# Nanobody substitutions against a Sulfuriferula thioredoxin-like protein

The surface covered by the nanobody lay mainly along the target's C-terminal helix, where leucines and an alanine sat beside lysine and arginine. Neighboring helical segments added more basic side chains. The target was a thioredoxin-like fold domain-containing protein from Sulfuriferula, possibly a single domain of it.

Target sequence: MKLTALFLMGILAWTGLSPARAATPNVPYSTNLKADAELAKSRGVPIMIMFGAPHCPYCERLLNEFLLPMRRNPEYAKKVLMRRVEVGSTQSLIDFDGKRTTQGDFARLHRIGLSPTIVVFDYRGNTVADPLVGLGPVDYYGGYLDAAIDAGLSKVASSKLAQRLN

Starting nanobody: EVQLQESGGGLVQAGGSLRLSCAASGSDFGLGIAGWYRQAPGKQREVVAVIIFAGVAAYVDSVKGRFTISRDNAKNTVYLQMNSLKPEDTAVYYCNVDLSLDDPYEEWGKGTLVTVSS

Predicted starting complex, target first:
Amino acid sequence: MKLTALFLMGILAWTGLSPARAATPNVPYSTNLKADAELAKSRGVPIMIMFGAPHCPYCERLLNEFLLPMRRNPEYAKKVLMRRVEVGSTQSLIDFDGKRTTQGDFARLHRIGLSPTIVVFDYRGNTVADPLVGLGPVDYYGGYLDAAIDAGLSKVASSKLAQRLN
Amino acid sequence: EVQLQESGGGLVQAGGSLRLSCAASGSDFGLGIAGWYRQAPGKQREVVAVIIFAGVAAYVDSVKGRFTISRDNAKNTVYLQMNSLKPEDTAVYYCNVDLSLDDPYEEWGKGTLVTVSS
Repeated sequence: MKLTALFLMGILAWTGLSPARAATPNVPYSTNLKADAELAKSRGVPIMIMFGAPHCPYCERLLNEFLLPMRRNPEYAKKVLMRRVEVGSTQSLIDFDGKRTTQGDFARLHRIGLSPTIVVFDYRGNTVADPLVGLGPVDYYGGYLDAAIDAGLSKVASSKLAQRLN
Repeated sequence: EVQLQESGGGLVQAGGSLRLSCAASGSDFGLGIAGWYRQAPGKQREVVAVIIFAGVAAYVDSVKGRFTISRDNAKNTVYLQMNSLKPEDTAVYYCNVDLSLDDPYEEWGKGTLVTVSS
């Protein structure tokens, strides 16, 4: 009798479940913001920096719930260059002007007082909007990130036009 | 090597519309910043609009609200929709792309002539 074929069809339907996404590469720490800016300029994108700290649950939440999903999405790959800077770290960093500093001193220069904080820069090293301080209401936070990225994209396009006028 | 091919120019009356196309080729090309430029008789070539890879644009004041630059990254093609054309828009129109951080590609296409009559 031919009843065994129907059970195999049921098993194959079960294997169609999408697995959980494998771990993506983390958002890199910057070591050279001048080089990051040159890359951002060549791509025509702003630079988004997450200022974070060690042992920071809200920093991990911002990364896992917002930045890593955005990093996996090809639409964001063409819109923004993402980097991290660690508040209070003595690790070396070349700043936007090509000067040697530390990640902690760079964060202090930008008055980073709460982790996480998102700052979006144009490729000239100028901020494009007010910082996103802390992890805001999660239902709206994706929109705040998008608005900051869009402000950066508009500034990059305008700066490029101005460069061509001269 | 990049090859640039402009098309869509022609003769149009003031108030009319034209759509320019620019096909650009080169394997390293598709991530760049693109722009439209124009050269009126006896003048230097000047920028009209730029568009970054993400599709965000900026325009010179004289065309803002009348011209729209757009791009199709899959086709390596850039467009310029020109509406409400004026006699002052008469020029040869060129496209170009940035291959370096600061400069358009050094070789220009032949351009496409736009003539706007009164």

All structures were computed, and every statement about binding is a prediction from a modelled interface, not a measurement. Numbering is sequential along each chain. Each candidate was built on, and compared with, the working design, the best one up to that point.

## A58Y

Binder Ala58, in CDR2, rested against target Ala157 and Leu161. Substituting tyrosine gave a large predicted loss. No reliable binding pose emerged, probably because the ring needed more room than the helix face allowed.

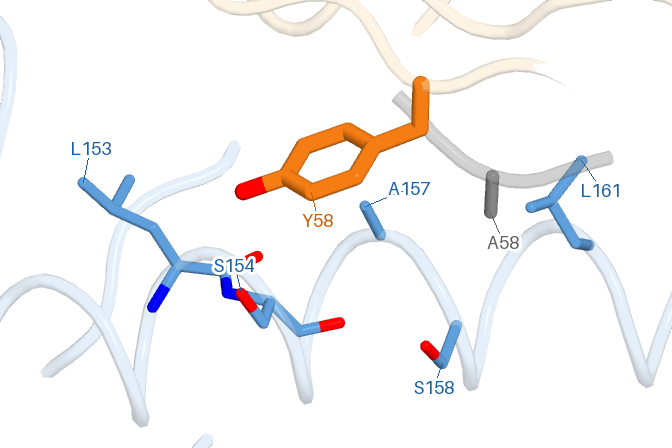
A58Y near target Ala157 and Leu161, with the old side chain gray, the new one orange and target residues blue. Throughout, dashed lines are the polar contacts of just the one model drawn; the description keeps to bonds found in a majority of the models.

## D98E

Binder Asp98, in CDR3, formed salt bridges with target Lys160 and Arg164. Glutamate was expected to enhance affinity, and this became the working design. Glu98 kept both bridges and also packed against Arg164, suggesting that the extra methylene improved its reach. Binder Val50 and Asp102 gained a packing contact and a salt bridge, respectively, with target Lys160.

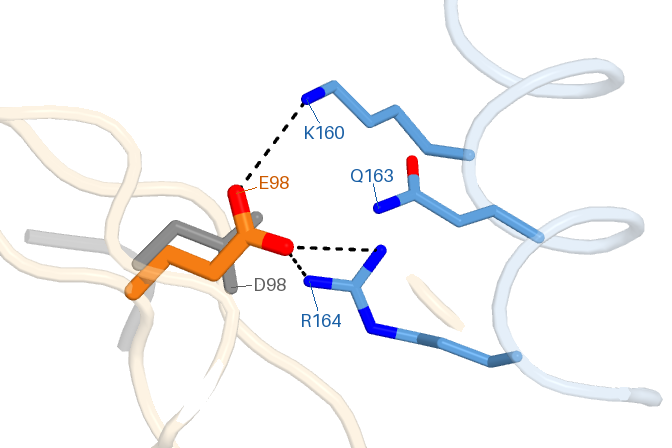
D98E beside target Lys160 and Arg164.

## V50L and A58P

In the binder's CDR2, Val50 touched target Lys160 and Leu161, while Ala58 touched target Ala157 and Leu161. With leucine and proline in their places, the modelled interface deteriorated sharply. Both kept the same partners, so the contacts did not explain the loss. Crowding or backbone strain was possible, but neither substitution was isolated.

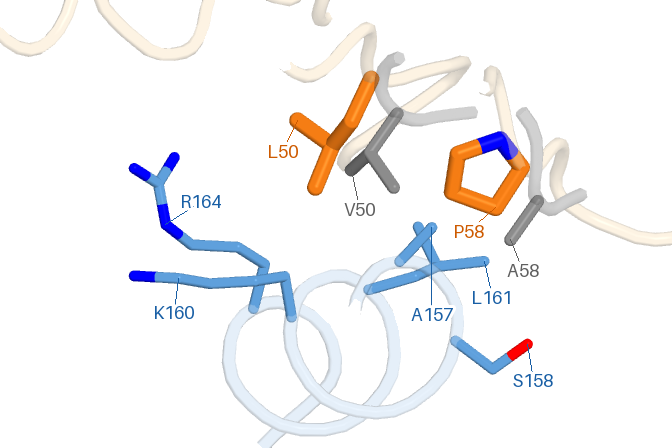
V50L and A58P facing target Ala157, Lys160 and Leu161.

## V50K

Lysine replaced binder Val50, which lay against target Lys160 and Leu161. The change was computed to be strongly unfavorable, and no dependable pose was found. A long, positive side chain probably fitted poorly between a leucine and another lysine.

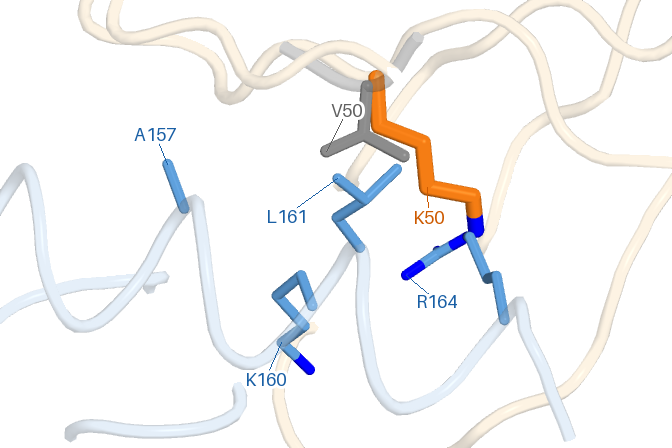
V50K, overlaid on the working design's pose, near target Lys160 and Leu161.

## I33L

Binder Ile33, in CDR1, leaned on target Lys160. Leucine left predicted affinity essentially unchanged and was not retained. It kept that contact, although binder Val50 lost its own with the same lysine. Either isomer apparently suited the lysine's hydrocarbon stem.

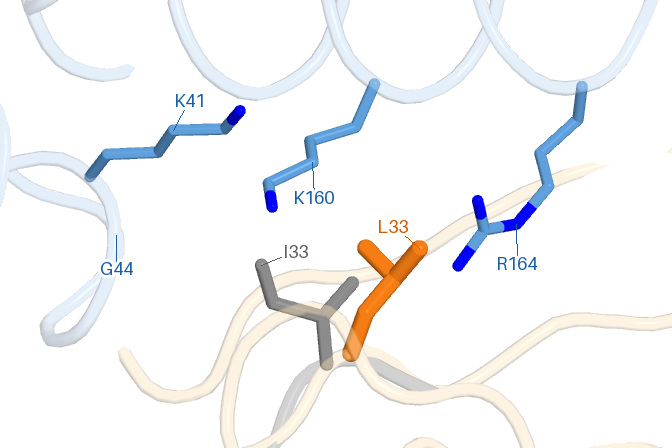
I33L next to target Lys160.

## Y59V

Binder Tyr59, in CDR2, only grazed target Leu161. Valine produced a large predicted loss, with no trustworthy pose. So slight a contact could hardly account for this, and the tyrosine may instead have supported the nanobody's own structure.

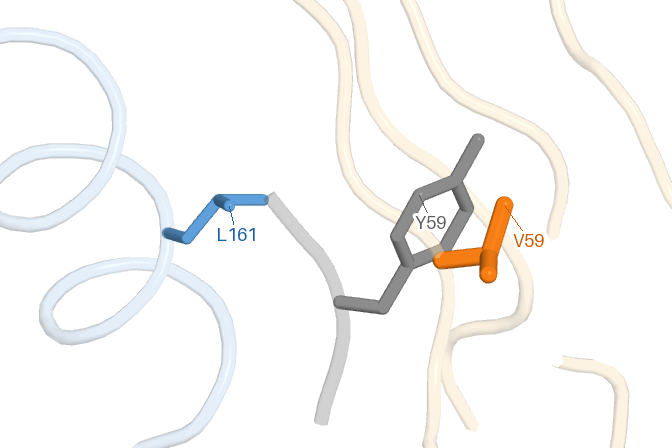
Y59V near target Leu161.

## F53L

Binder Phe53, in CDR2, packed against target Lys78. With leucine the modelled interface improved, and the substitution joined the working design. The partner was still Lys78, so the contacts offered no clear explanation; a smaller, more flexible side chain may have fitted more easily.

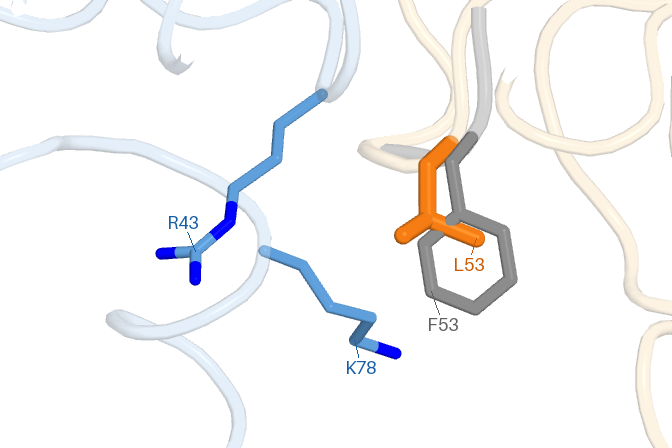
F53L with target Arg43 and Lys78.

## L31I and S100E

Binder Leu31, in CDR1, had no stable target contact, and binder Ser100, in CDR3, just brushed target Ser42. Isoleucine and glutamate together brought a predicted gain, and both were carried forward. Neither touched the target consistently, but binder Asp102 gained a salt bridge to target Arg43, and binder Pro104 met target Ser42. Loop rearrangement or added negative charge near a basic surface could have helped, though neither substitution could be credited alone.

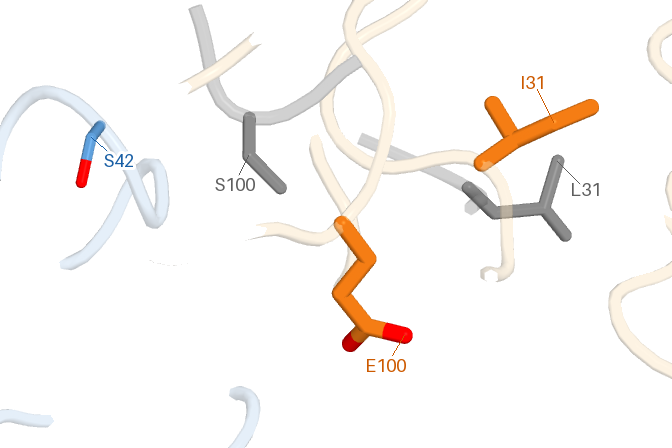
L31I and S100E with target Ser42.

## G32N and A34M

Binder Gly32 and Ala34, both in CDR1, made no lasting target contacts. Changing them to asparagine and methionine was expected to reduce affinity. Asn32 hydrogen-bonded to the backbone of target Ser42 and touched target Arg43, while Met34 stayed clear. Binder Glu98 recovered a bridge to target Lys160 that the working design had by then lost. However, binder Asp102 and Pro104 let go of target Arg43 and Ser42, possibly outweighing those additions.

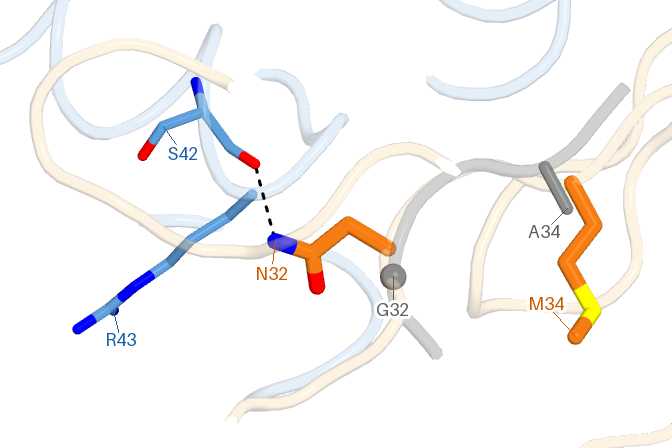
G32N and A34M near target Ser42 and Arg43.

## A34M

This candidate changed only binder Ala34, which sat away from the target. Methionine was computed to be unfavorable. It made no steady contact, yet the same Asp102 and Pro104 contacts disappeared, while binder Glu98 and Glu106 gained bridges to target Lys160 and Arg164, respectively. Added bulk within the nanobody may have displaced CDR3, and could have accounted for the preceding pair's result.

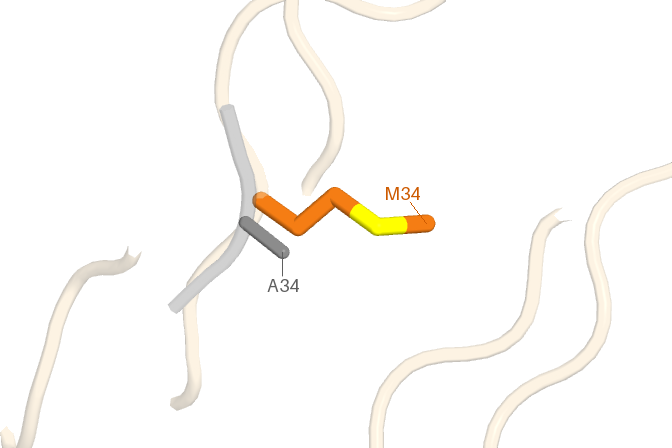
A34M, with no target residue close enough to be drawn.

## L53A

Binder Leu53, resting on target Lys78, was shortened to alanine. Predicted affinity stayed about level, and leucine was kept. Ala53 scarcely reached the lysine, and binder Asp102 lost its bridge to target Arg43, suggesting that neither interaction was essential.

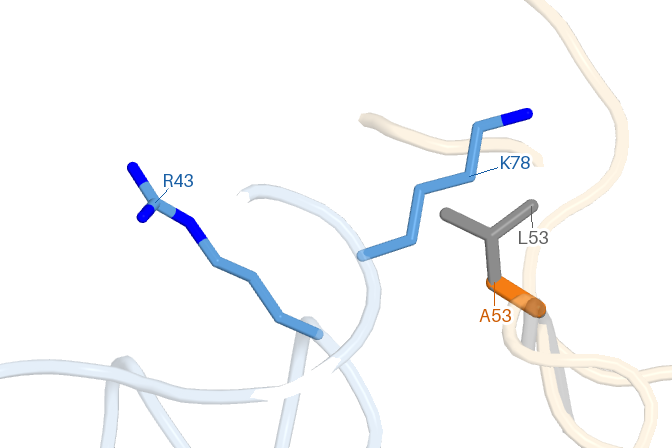
L53A with target Arg43 and Lys78.

## G32N and D102E

Binder Gly32 had no steady partner, whereas binder Asp102 paired with target Arg43. Asparagine and glutamate together were computed to be neutral and were not adopted. Asn32 bonded to the backbone of target Ser42, but Glu102 gave up the salt bridge and only skimmed target Leu39. Binder Pro104 also left Ser42. These changes may have offset one another.

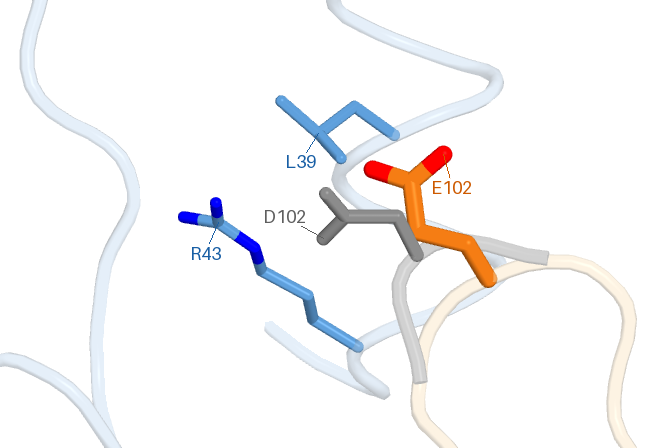
D102E near target Leu39 and Arg43.

## V50E and Y59V

Glutamate replaced binder Val50, which contacted target Lys160 and Leu161, and valine replaced binder Tyr59, at the edge of that leucine. The predicted loss was large, and no credible pose remained. Y59V had done as much alone, so the glutamate's effect could not be judged.

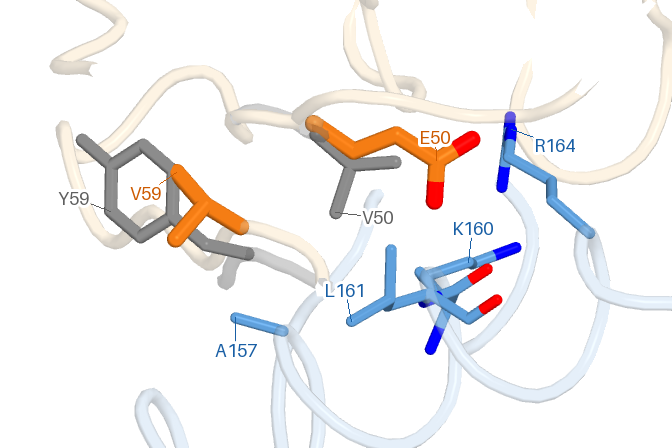
V50E and Y59V, overlaid on the working design's pose, near target Lys160 and Leu161.

## V50W and L53V

Binder Val50, against target Lys160 and Leu161, became tryptophan, and binder Leu53, against target Lys78, became valine. The modelled interface deteriorated greatly. The pose shifted, placing Trp50 on target Arg164 and Val53 on target Arg43, with a backbone hydrogen bond. Binder Tyr37 lost target Arg164, and binder Val47 lost target Leu161. Tryptophan's bulk was a plausible cause, although it was not tested alone.

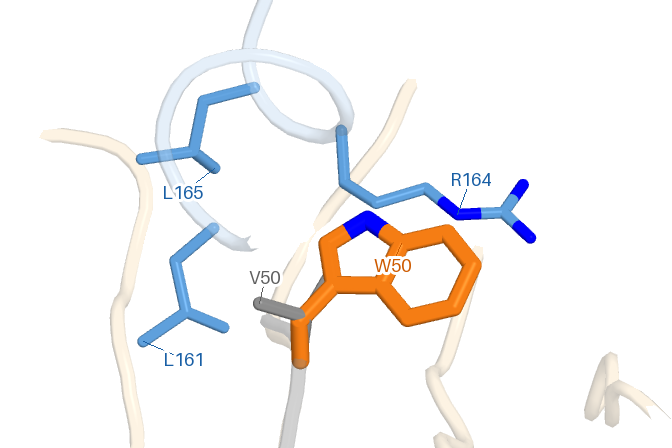
V50W near target Leu161, Arg164 and Leu165, with the old binder overlaid on the new pose.

## E98Q

Binder Glu98 held a salt bridge with target Arg164. Glutamine, similar in shape but uncharged, was expected to reduce affinity greatly. It lost the bridge and instead contacted target Ser42, hydrogen-bonding to its backbone. Together with the aspartate result, this suggested that charge mattered most here and length refined the fit.

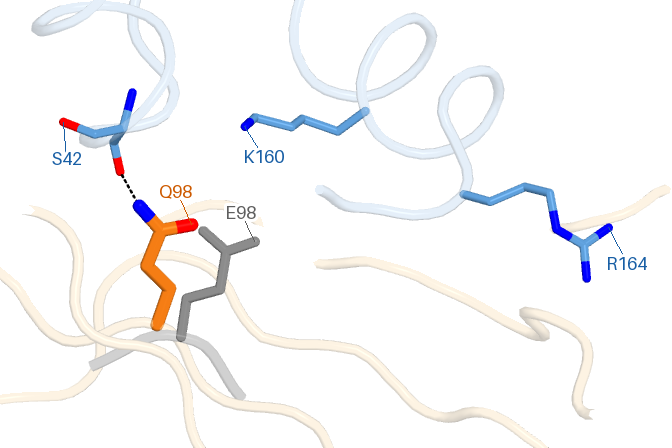
E98Q among target Ser42, Lys160 and Arg164.

## G32N

Binder Gly32, without a stable target contact, was changed to asparagine on its own. The predicted effect was negligible, and glycine stayed. The hydrogen bond to the backbone of target Ser42 reappeared, perhaps balanced by binder Asp102 and Pro104 losing target Arg43 and Ser42. This supported A34M as the source of their joint predicted loss.

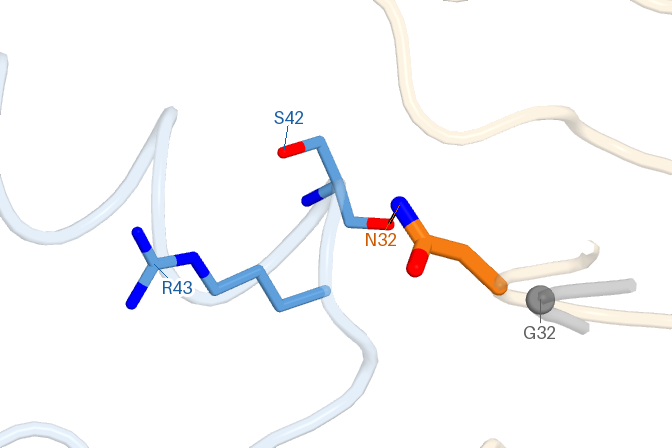
G32N beside target Ser42 and Arg43.

## L53Y

Tyrosine replaced binder Leu53, the neighbor of target Lys78. It was computed to be highly unfavorable. Tyr53 both touched and hydrogen-bonded to the lysine, but binder Tyr37 lost its packing against target Arg164, and the Asp102 and Pro104 contacts vanished. Since phenylalanine had also trailed leucine, an aromatic ring here may have disturbed how the nanobody sat.

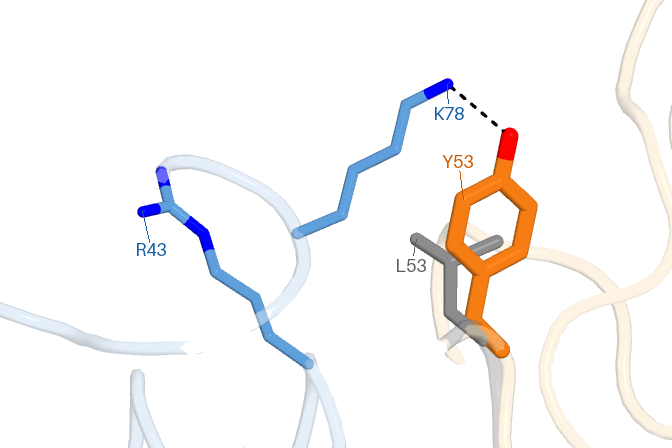
L53Y with target Arg43 and Lys78.

## What the predictions favored

The best design combined L31I, F53L, D98E and S100E, with a confidently modelled interface and a large predicted gain over the start.

Final nanobody: EVQLQESGGGLVQAGGSLRLSCAASGSDFGIGIAGWYRQAPGKQREVVAVIILAGVAAYVDSVKGRFTISRDNAKNTVYLQMNSLKPEDTAVYYCNVELELDDPYEEWGKGTLVTVSS

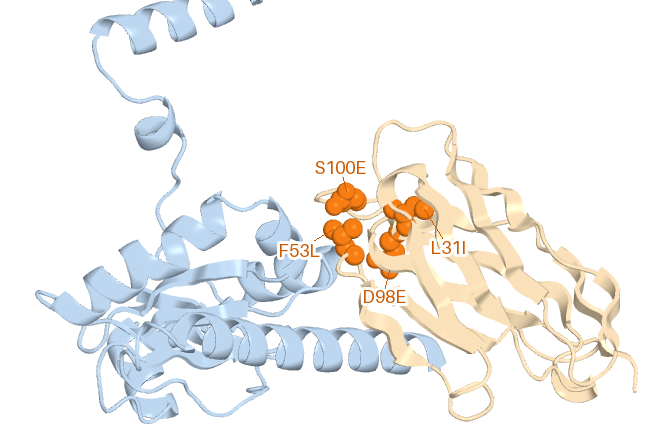
The final complex, with the target pale blue, the binder pale orange and the substituted side chains as orange spheres.

The predictions favored compact nonpolar side chains along the target helix. Binder Ile52, Ala54 and Val56 covered target Leu153, while binder Val47, Val50, Ala58 and Val60 surrounded target Leu161. Target Arg164 was best served by a glutamate at binder position 98, alongside a hydrogen bond from binder Tyr37.

The edges were more tolerant in the models. Binder position 33 accepted isoleucine or leucine, position 53 accepted leucine or alanine, and the bridge from binder Asp102 to target Arg43 appeared dispensable.

The predictions argued against neutralizing binder position 98 and against placing lysine at 50, tyrosine at 58, aromatics at 53, methionine at 34 or valine at 59. Every candidate that altered Val50 or Ala58 fared far worse, and a new hydrogen bond at the edge did not by itself bring a predicted gain.